# Two helices on a greasy helical face: a minibinder against an RMT2 domain protein

The surface covered here is mostly helical and mostly greasy. Aromatic and aliphatic side chains form its middle, a few charged and polar groups sit around them, and nearby loops add a little more to hold. It belongs to an RMT2 domain-containing protein from Mesangiospermae, the main group of flowering plants. The binder is a 90-residue minibinder that lays two helices, helix 1 and helix 2, across this face.

All structures and outcomes below are computed, not measured, so experiments could disagree with them. Each variant is compared with the current lead, the best design up to that point.

Target sequence: MHAALHDRSAAADLLLSAGAPSVMMAWEGPLMEAHARAVCSNGGRVLNVGFGMGMVDEAIQKYEGVTEHTIVEAHPEVYDRMMKSGWGEKKNVKVVFGRWQDVISQLGSFDGIFFDTYGEYYEDLREFHQHLPKLLKPGGIYSYFNGLCGGNAFFHVVYCQLVALELGNLGYSTQFIPLPVKECLAENIWEGVKHKYWQLDTYYLPVCQSALDSD

Starting binder sequence: MSMEEDIDFILERIKRHEKRYDRSDEKFERLEELEDRLNSNGDGPDNDEIREEIEVLKPEIRKDYIEIQKKKAKLWKLIREATIKYKRER

Backbone model:
Amino acid sequence: MHAALHDRSAAADLLLSAGAPSVMMAWEGPLMEAHARAVCSNGGRVLNVGFGMGMVDEAIQKYEGVTEHTIVEAHPEVYDRMMKSGWGEKKNVKVVFGRWQDVISQLGSFDGIFFDTYGEYYEDLREFHQHLPKLLKPGGIYSYFNGLCGGNAFFHVVYCQLVALELGNLGYSTQFIPLPVKECLAENIWEGVKHKYWQLDTYYLPVCQSALDSD
Amino acid sequence: MSMEEDIDFILERIKRHEKRYDRSDEKFERLEELEDRLNSNGDGPDNDEIREEIEVLKPEIRKDYIEIQKKKAKLWKLIREATIKYKRER
């Protein structure tokens, strides 16, 4: 396993401090639009955990059916930048500063949830997923940034299956929508990045729904 | 609770297999480095030592590959068995 896959938060911090944000933003843009489309498909209350560079939240704002858009961000410098950019002033946006672990009890429930925090390991996903029964409304759509082991196709697929299996044990069915990303991975996108955290031609976008609500 | 135990067991085996892959990948990276040095050295004084290390690494990497394929097959079997068990118990 390449270290960059398990420490996406540290990679994001390094890129921000090194002044190479365009490289990371360029290849992930289409993915974040697809994630937003999935979690906004029912409108209503939508939660994003992890603002980062703000791409998924910009995409979420395009959906008029979203009546409340909640963003949880733990990183002080990211929070400062998002507030300076006016996110706190948007009519339907609620910004919650803190680690999701610390603020989760005050969030309520949502029609759509996206989970994308830096430094993600399987155990971090597993921990967040235990909260889905309380966070995700019946009929709601859950998705997460599927970045575990993006440098190795075999282990990536194994992790996808394990996440789907454990979500199934919690009552959620998971579909993986393949998105081709080969053309988004031009070699110059990695300039200034110490470790390539994604090397696969296809991104598997997870769409998770309650299995009991599919009547 | 047996499903959670199955998932924990599979996760631990994934992590062990990842470490085995990482160690093999390090050998492959070393091999590439040595081959690059050999191509750029011309008649360098270290070339015999470089060739000797290459000849040690190649069979080790081949052996790793075979073992990794066996572990992959076992891991897929565990995942399939857990998936079938999970569907039957729901």

In the starting model, the binder's L11, I14, L75 and W76 cover target residues such as Y122, F154, V158 and L162. Around them, binder D8 and K15 form salt bridges with target R126 and E123.

## Both helices, from Y159 to L165

The first variant pairs E18S on helix 1 with I79W on helix 2. E18 packs against target F155 and Y159 and hydrogen-bonds to Y159, while I79 rests on V158. The pair is far inferior by the score, and the starting design stays the lead. The model no longer places the binder with confidence, so there are no new contacts to interpret. Serine is probably too short to replace glutamate's contacts, but the two edits cannot be separated.

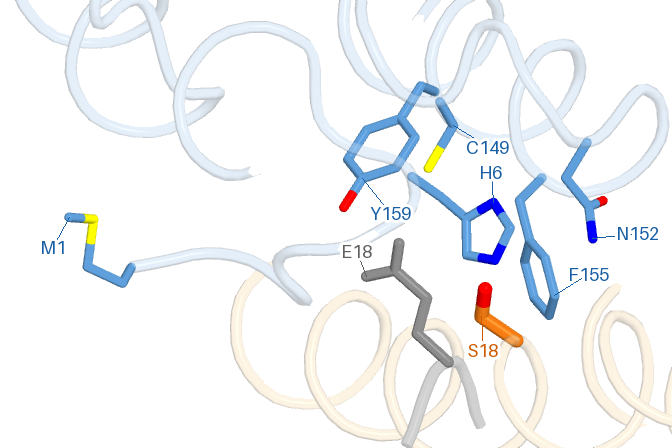
Close-up of E18S with target residues C149, N152, F155 and Y159; the old side chain is gray, the new one orange and the target blue. Dashes in these pictures mark polar contacts in a single prediction; only those that persist from model to model count as bonds in the text.

The next edit is T83Q on helix 2, where the threonine makes only slight contact with target L165. This variant is predicted to bind more tightly and becomes the current lead. Q83 now hydrogen-bonds to target Q161. The longer, polar side chain probably reaches a partner that threonine could not.

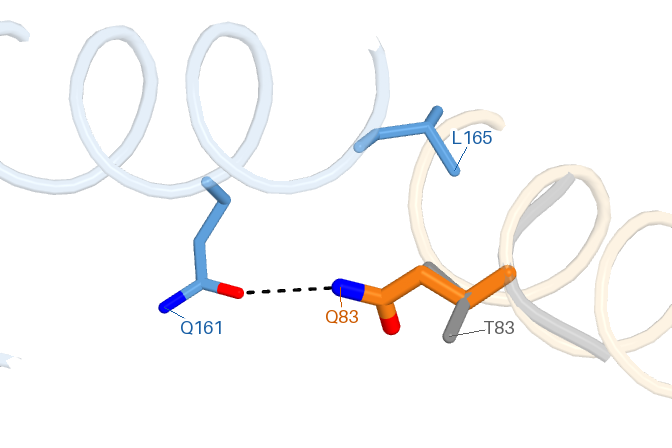
Close-up of T83Q with target residues Q161 and L165.

## Helix 1 beside F155

I14V and Y21S come together on helix 1. I14 packs on target V158 and Y159, and Y21 on F155. The score hardly moves, and the T83Q design remains the lead. V14 and S21 keep those same contacts, which may be why the smaller side chains cost so little as a pair.

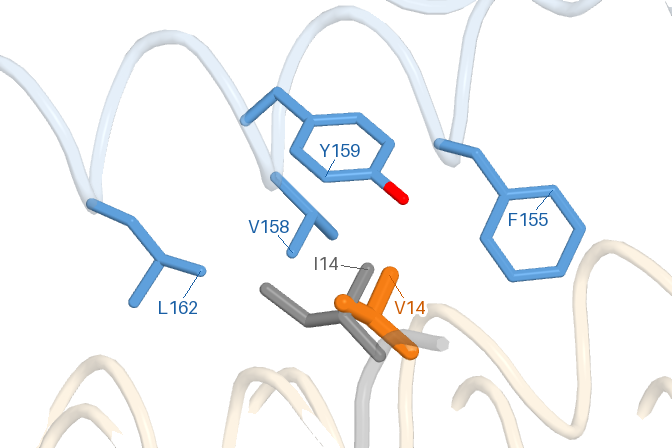
Close-up of I14V with target residues F155, V158, Y159 and L162.

E18L is then combined with K72R on helix 2. In the current lead, E18 touches target C149 and F155 and hydrogen-bonds to Y159; K72 lies against F154. The pair is predicted to diminish binding, so the lead is unchanged. L18 keeps F155 but loses the hydrogen bond, which a nonpolar side chain cannot make, while R72 still packs on F154. Binder Y86 also loses its contacts with G168. The lost hydrogen bond is a likely contributor, though the edits were not tested apart.

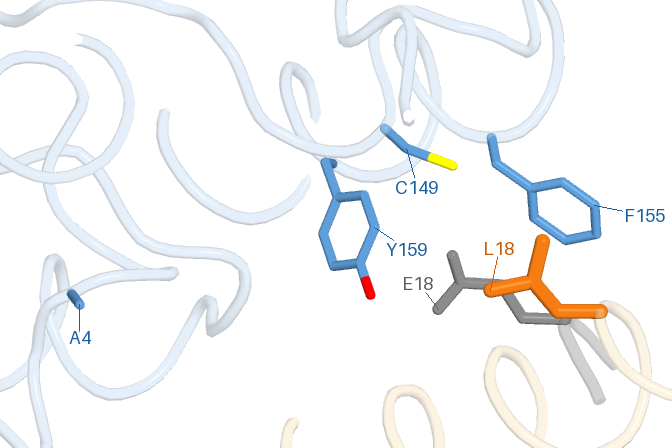
Close-up of E18L with target residues C149, F155 and Y159.

E18L returns, this time with D22F, a helix 1 position that has no steady contact with the target. This combination is far inferior by the score, and the lead holds. The predicted placement is too uncertain to yield contacts. Replacing two acidic residues with greasy ones may be part of the trouble, but the model does not show how.

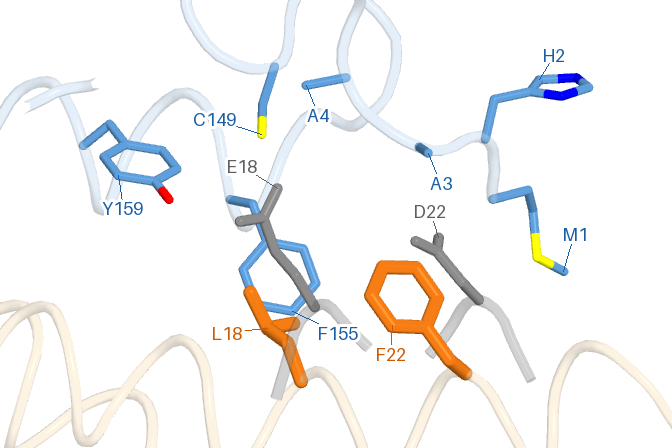
Close-up of E18L and D22F, with the variant laid onto the earlier design's pose, near target residues H2, C149, F155 and Y159.

## Helix 1 by Y122 and E123

L11Q changes a helix 1 leucine that packs on target Y122 and L162. Predicted binding is much weaker, and the lead stays put. Q11 keeps Y122 and gains a hydrogen bond to E123, but it gives up L162. Putting a polar group in a largely greasy spot probably costs more than the new bond returns.

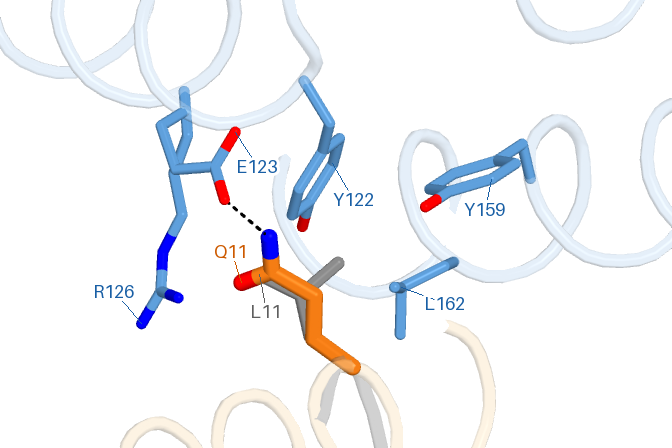
Close-up of L11Q with target residues Y122, E123, Y159 and L162.

L11Y is paired with E18D. The leucine has the contacts just described, and E18 still touches C149 and F155 and bonds to Y159. Again the variant is predicted to bind far more weakly, and it is not carried forward. Y11 actually gains contacts, with E123 and Y159, while D18 bonds to target H2 instead of Y159. The salt bridge between binder K15 and target E123 disappears. Losing these two polar links may outweigh the gains, but the share owed to each edit is unknown.

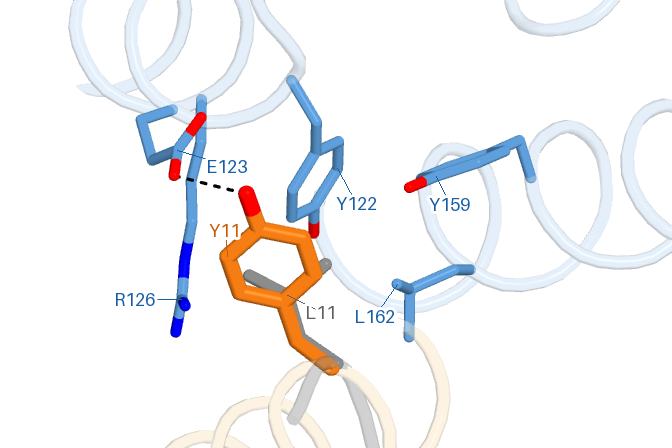
Close-up of L11Y with target residues Y122, E123, Y159 and L162.

K15N acts directly on that salt bridge between K15 and E123. It is predicted to diminish binding, and the lead does not change. N15 makes only slight contact with Y159. Asparagine has no charge to offer E123, which is the simplest likely reason, although E18's bond to Y159 and Y86's contacts with G168 are lost as well.

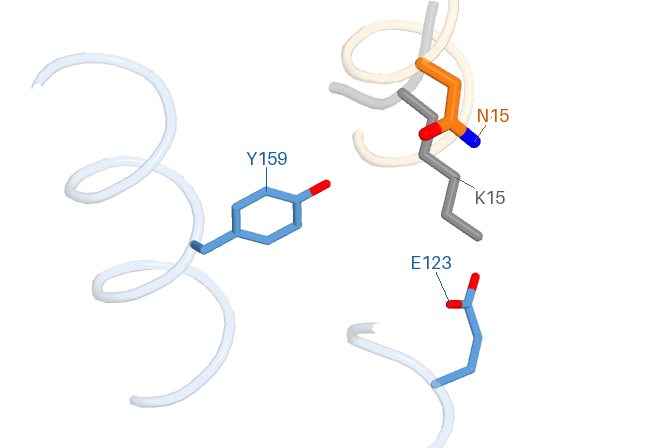
Close-up of K15N with target residues E123 and Y159.

## Helix 2 over F154

K72N and W76V are made together on helix 2. K72 packs on target F154; W76 spreads over F154, V157, V158 and Q161. The pair is predicted to boost binding, and both edits join T83Q in the new current lead. N72 and V76 both still touch F154, and binder I14 now reaches F155 too. Yet the valine covers much less of the target than the tryptophan did, and Y86 loses N169. The contacts do not explain the gain, nor do they show which edit brings it.

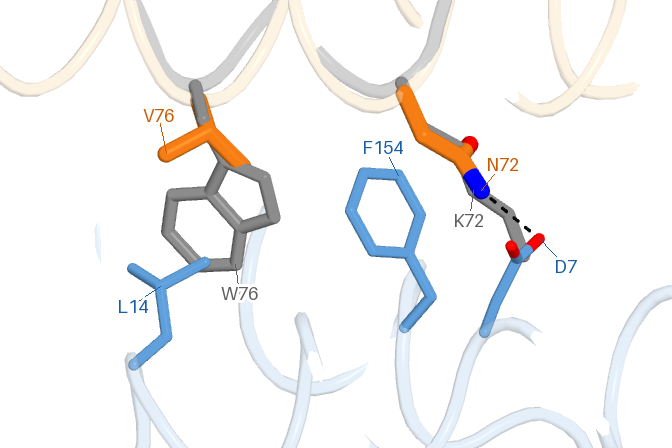
Close-up of W76V and K72N, with the old binder laid onto the new pose, near target residue F154.

## Helix 1 over V158 and Y159

I14F is combined with R62E, a helix 2 position with no steady target contact. I14 now packs on F155, V158 and Y159. By the score the variant is far inferior, so the lead remains. F14 touches the same three residues, but neighboring L11 loses L162. The phenylalanine ring may be too bulky here, pushing its neighbor out of place.

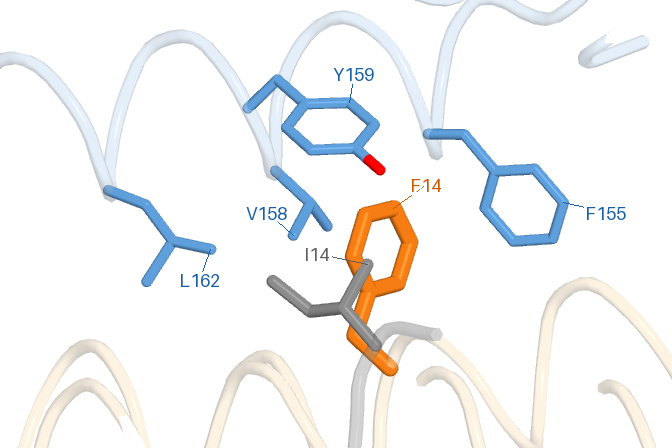
Close-up of I14F with target residues F155, V158, Y159 and L162.

E18F is tested alone, replacing the glutamate that packs on F155 and Y159 and bonds to Y159. The variant is predicted to bind more weakly, and the glutamate stays. F18 keeps F155 but loses Y159, the binder shifts, and I7 lets go of L162. With no other edit present, the loss can be assigned to this position. It probably reflects the missing hydrogen bond.

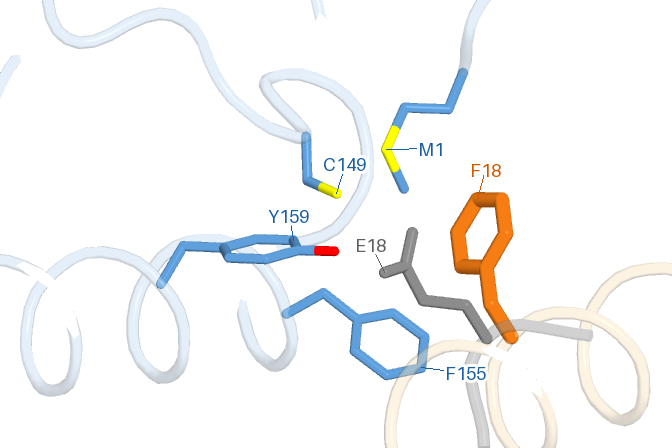
Close-up of E18F with target residues C149, F155 and Y159.

I14F appears again, now with I68E, another helix 2 position without steady target contact. Predicted binding falls sharply, and the lead is kept. F14 once more holds F155, V158 and Y159, while L11 and I7 both lose L162. Excess bulk at position 14 remains the likeliest reason, though a charge at position 68 could also disturb the binder itself.

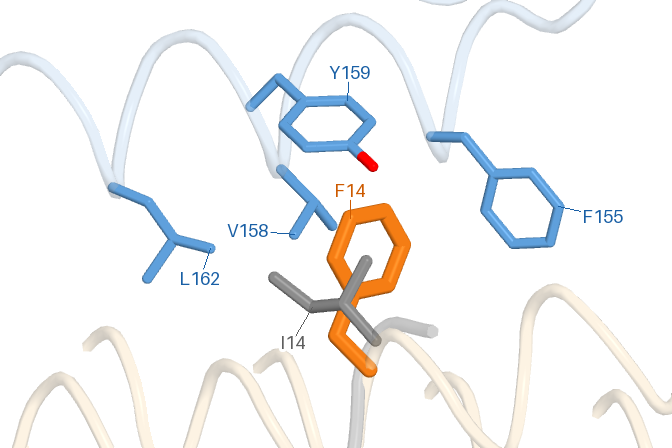
Close-up of I14F, from the variant that also carries I68E, with target residues F155, V158, Y159 and L162.

## Along helix 1, from H2 to L165

E12M and D25N are both on helix 1. E12 has no steady target contact; D25 packs on target H2 and hydrogen-bonds to it. The score is essentially level, and the lead is retained. M12 still touches nothing steadily, and N25 loses H2. That contact probably contributes little to the prediction.

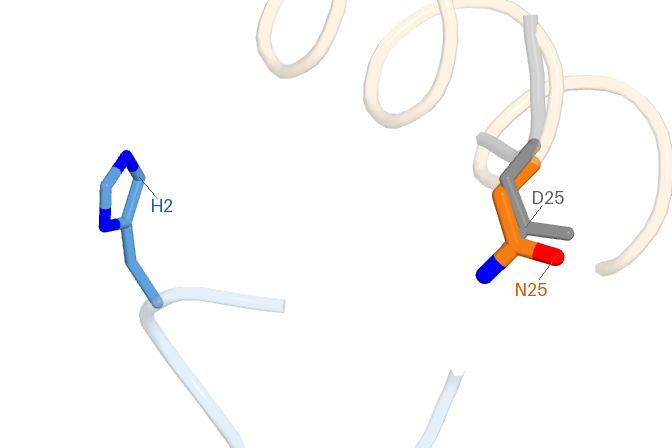
Close-up of D25N with target residue H2.

H17N replaces a histidine that packs on F155. It is predicted to bind about as well as the lead, which stays in place. N17 still packs on F155, although I14 no longer does. Keeping the direct contact may be enough at this position.

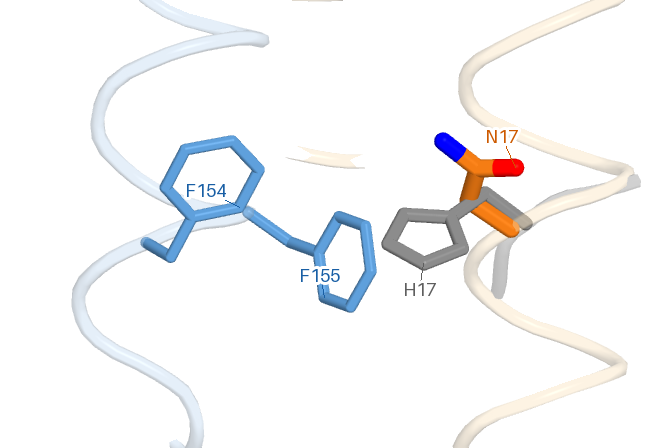
Close-up of H17N with target residues F154 and F155.

D25Y tests the H2 contact without a second edit. There is no real change in the score, and the lead carries on. Y25 has no steady target contact, so both the hydrogen bond and the packing are gone. This again suggests that H2 matters little here.

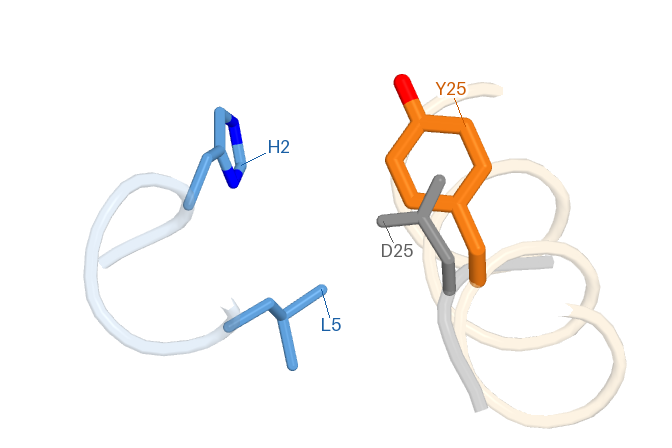
Close-up of D25Y with target residues H2 and L5.

Y21L and F28M come as a pair. Y21 packs on F155, and F28 on H2. Together they are predicted to diminish binding, and neither is adopted. L21 keeps F155, while M28 loses H2. Loss of aromatic character may play a part, but the contacts give no firm reason and the edits are not separated.

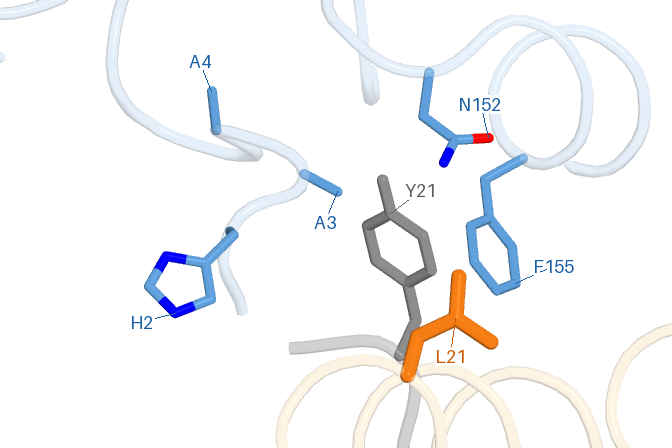
Close-up of Y21L with target residues H2, N152 and F155.

I7V trims an isoleucine that packs on L162, L165 and E166. The result is on a par with the lead, which is left as it is. V7 keeps L162 and E166 but loses L165, and the binder shifts slightly in place. Valine is still greasy, which probably limits the cost.

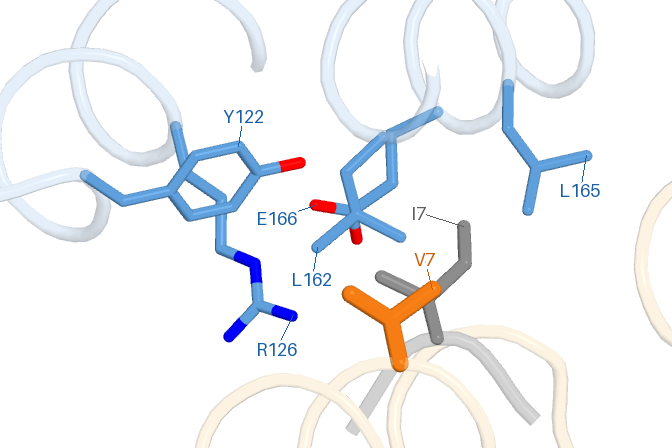
Close-up of I7V with target residues R126, L162, L165 and E166.

## The complete interface

The best design overall carries T83Q, K72N and W76V, and its predicted binding is far stronger than the starting design's. Its interface is modelled with confidence.

Final binder sequence: MSMEEDIDFILERIKRHEKRYDRSDEKFERLEELEDRLNSNGDGPDNDEIREEIEVLKPEIRKDYIEIQKKNAKLVKLIREAQIKYKRER

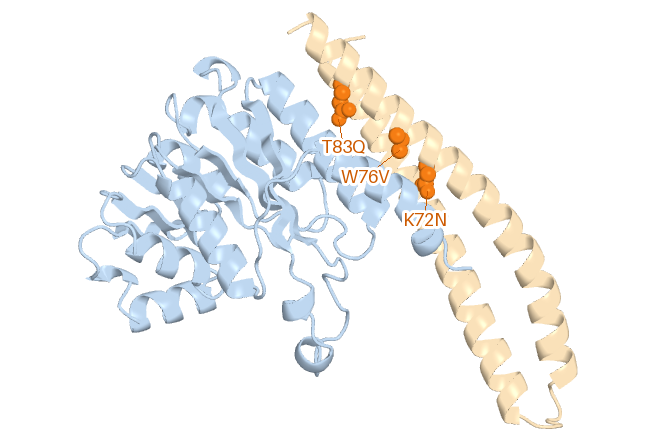
The whole final complex, with the target pale blue, the binder pale orange and the side chains that differ from the start shown as orange spheres.

## What this target wants from a binder

The predictions favor a greasy stripe on helix 1, flanked by a few well-placed polar groups. Position 11 should stay leucine, facing Y122 and L162: glutamine alone is strongly disfavored, and tyrosine fared badly in a pair. Position 14 suits isoleucine, and valine was tolerated alongside another edit. Phenylalanine is best avoided there, since both pairs containing it did much worse. At position 7, isoleucine and valine serve about equally.

Two polar positions deserve protection. Lysine at 15 offers E123 an opposite charge. Glutamate at 18 bonds to Y159, and every variant that replaced it scored worse, though only phenylalanine was tested alone.

On helix 2, glutamine at 83 is favored for its link to Q161. Asparagine at 72 and valine at 76 are favored as a pair, so a large aromatic over F154 is not essential. Positions 17 and 25 look more forgiving, and contact with H2 through position 25 seems dispensable.

The wider caution is that more contacts did not reliably mean a better prediction. Residues such as D8, I10 and L75 also touch the target, but they were never changed, so their importance remains open.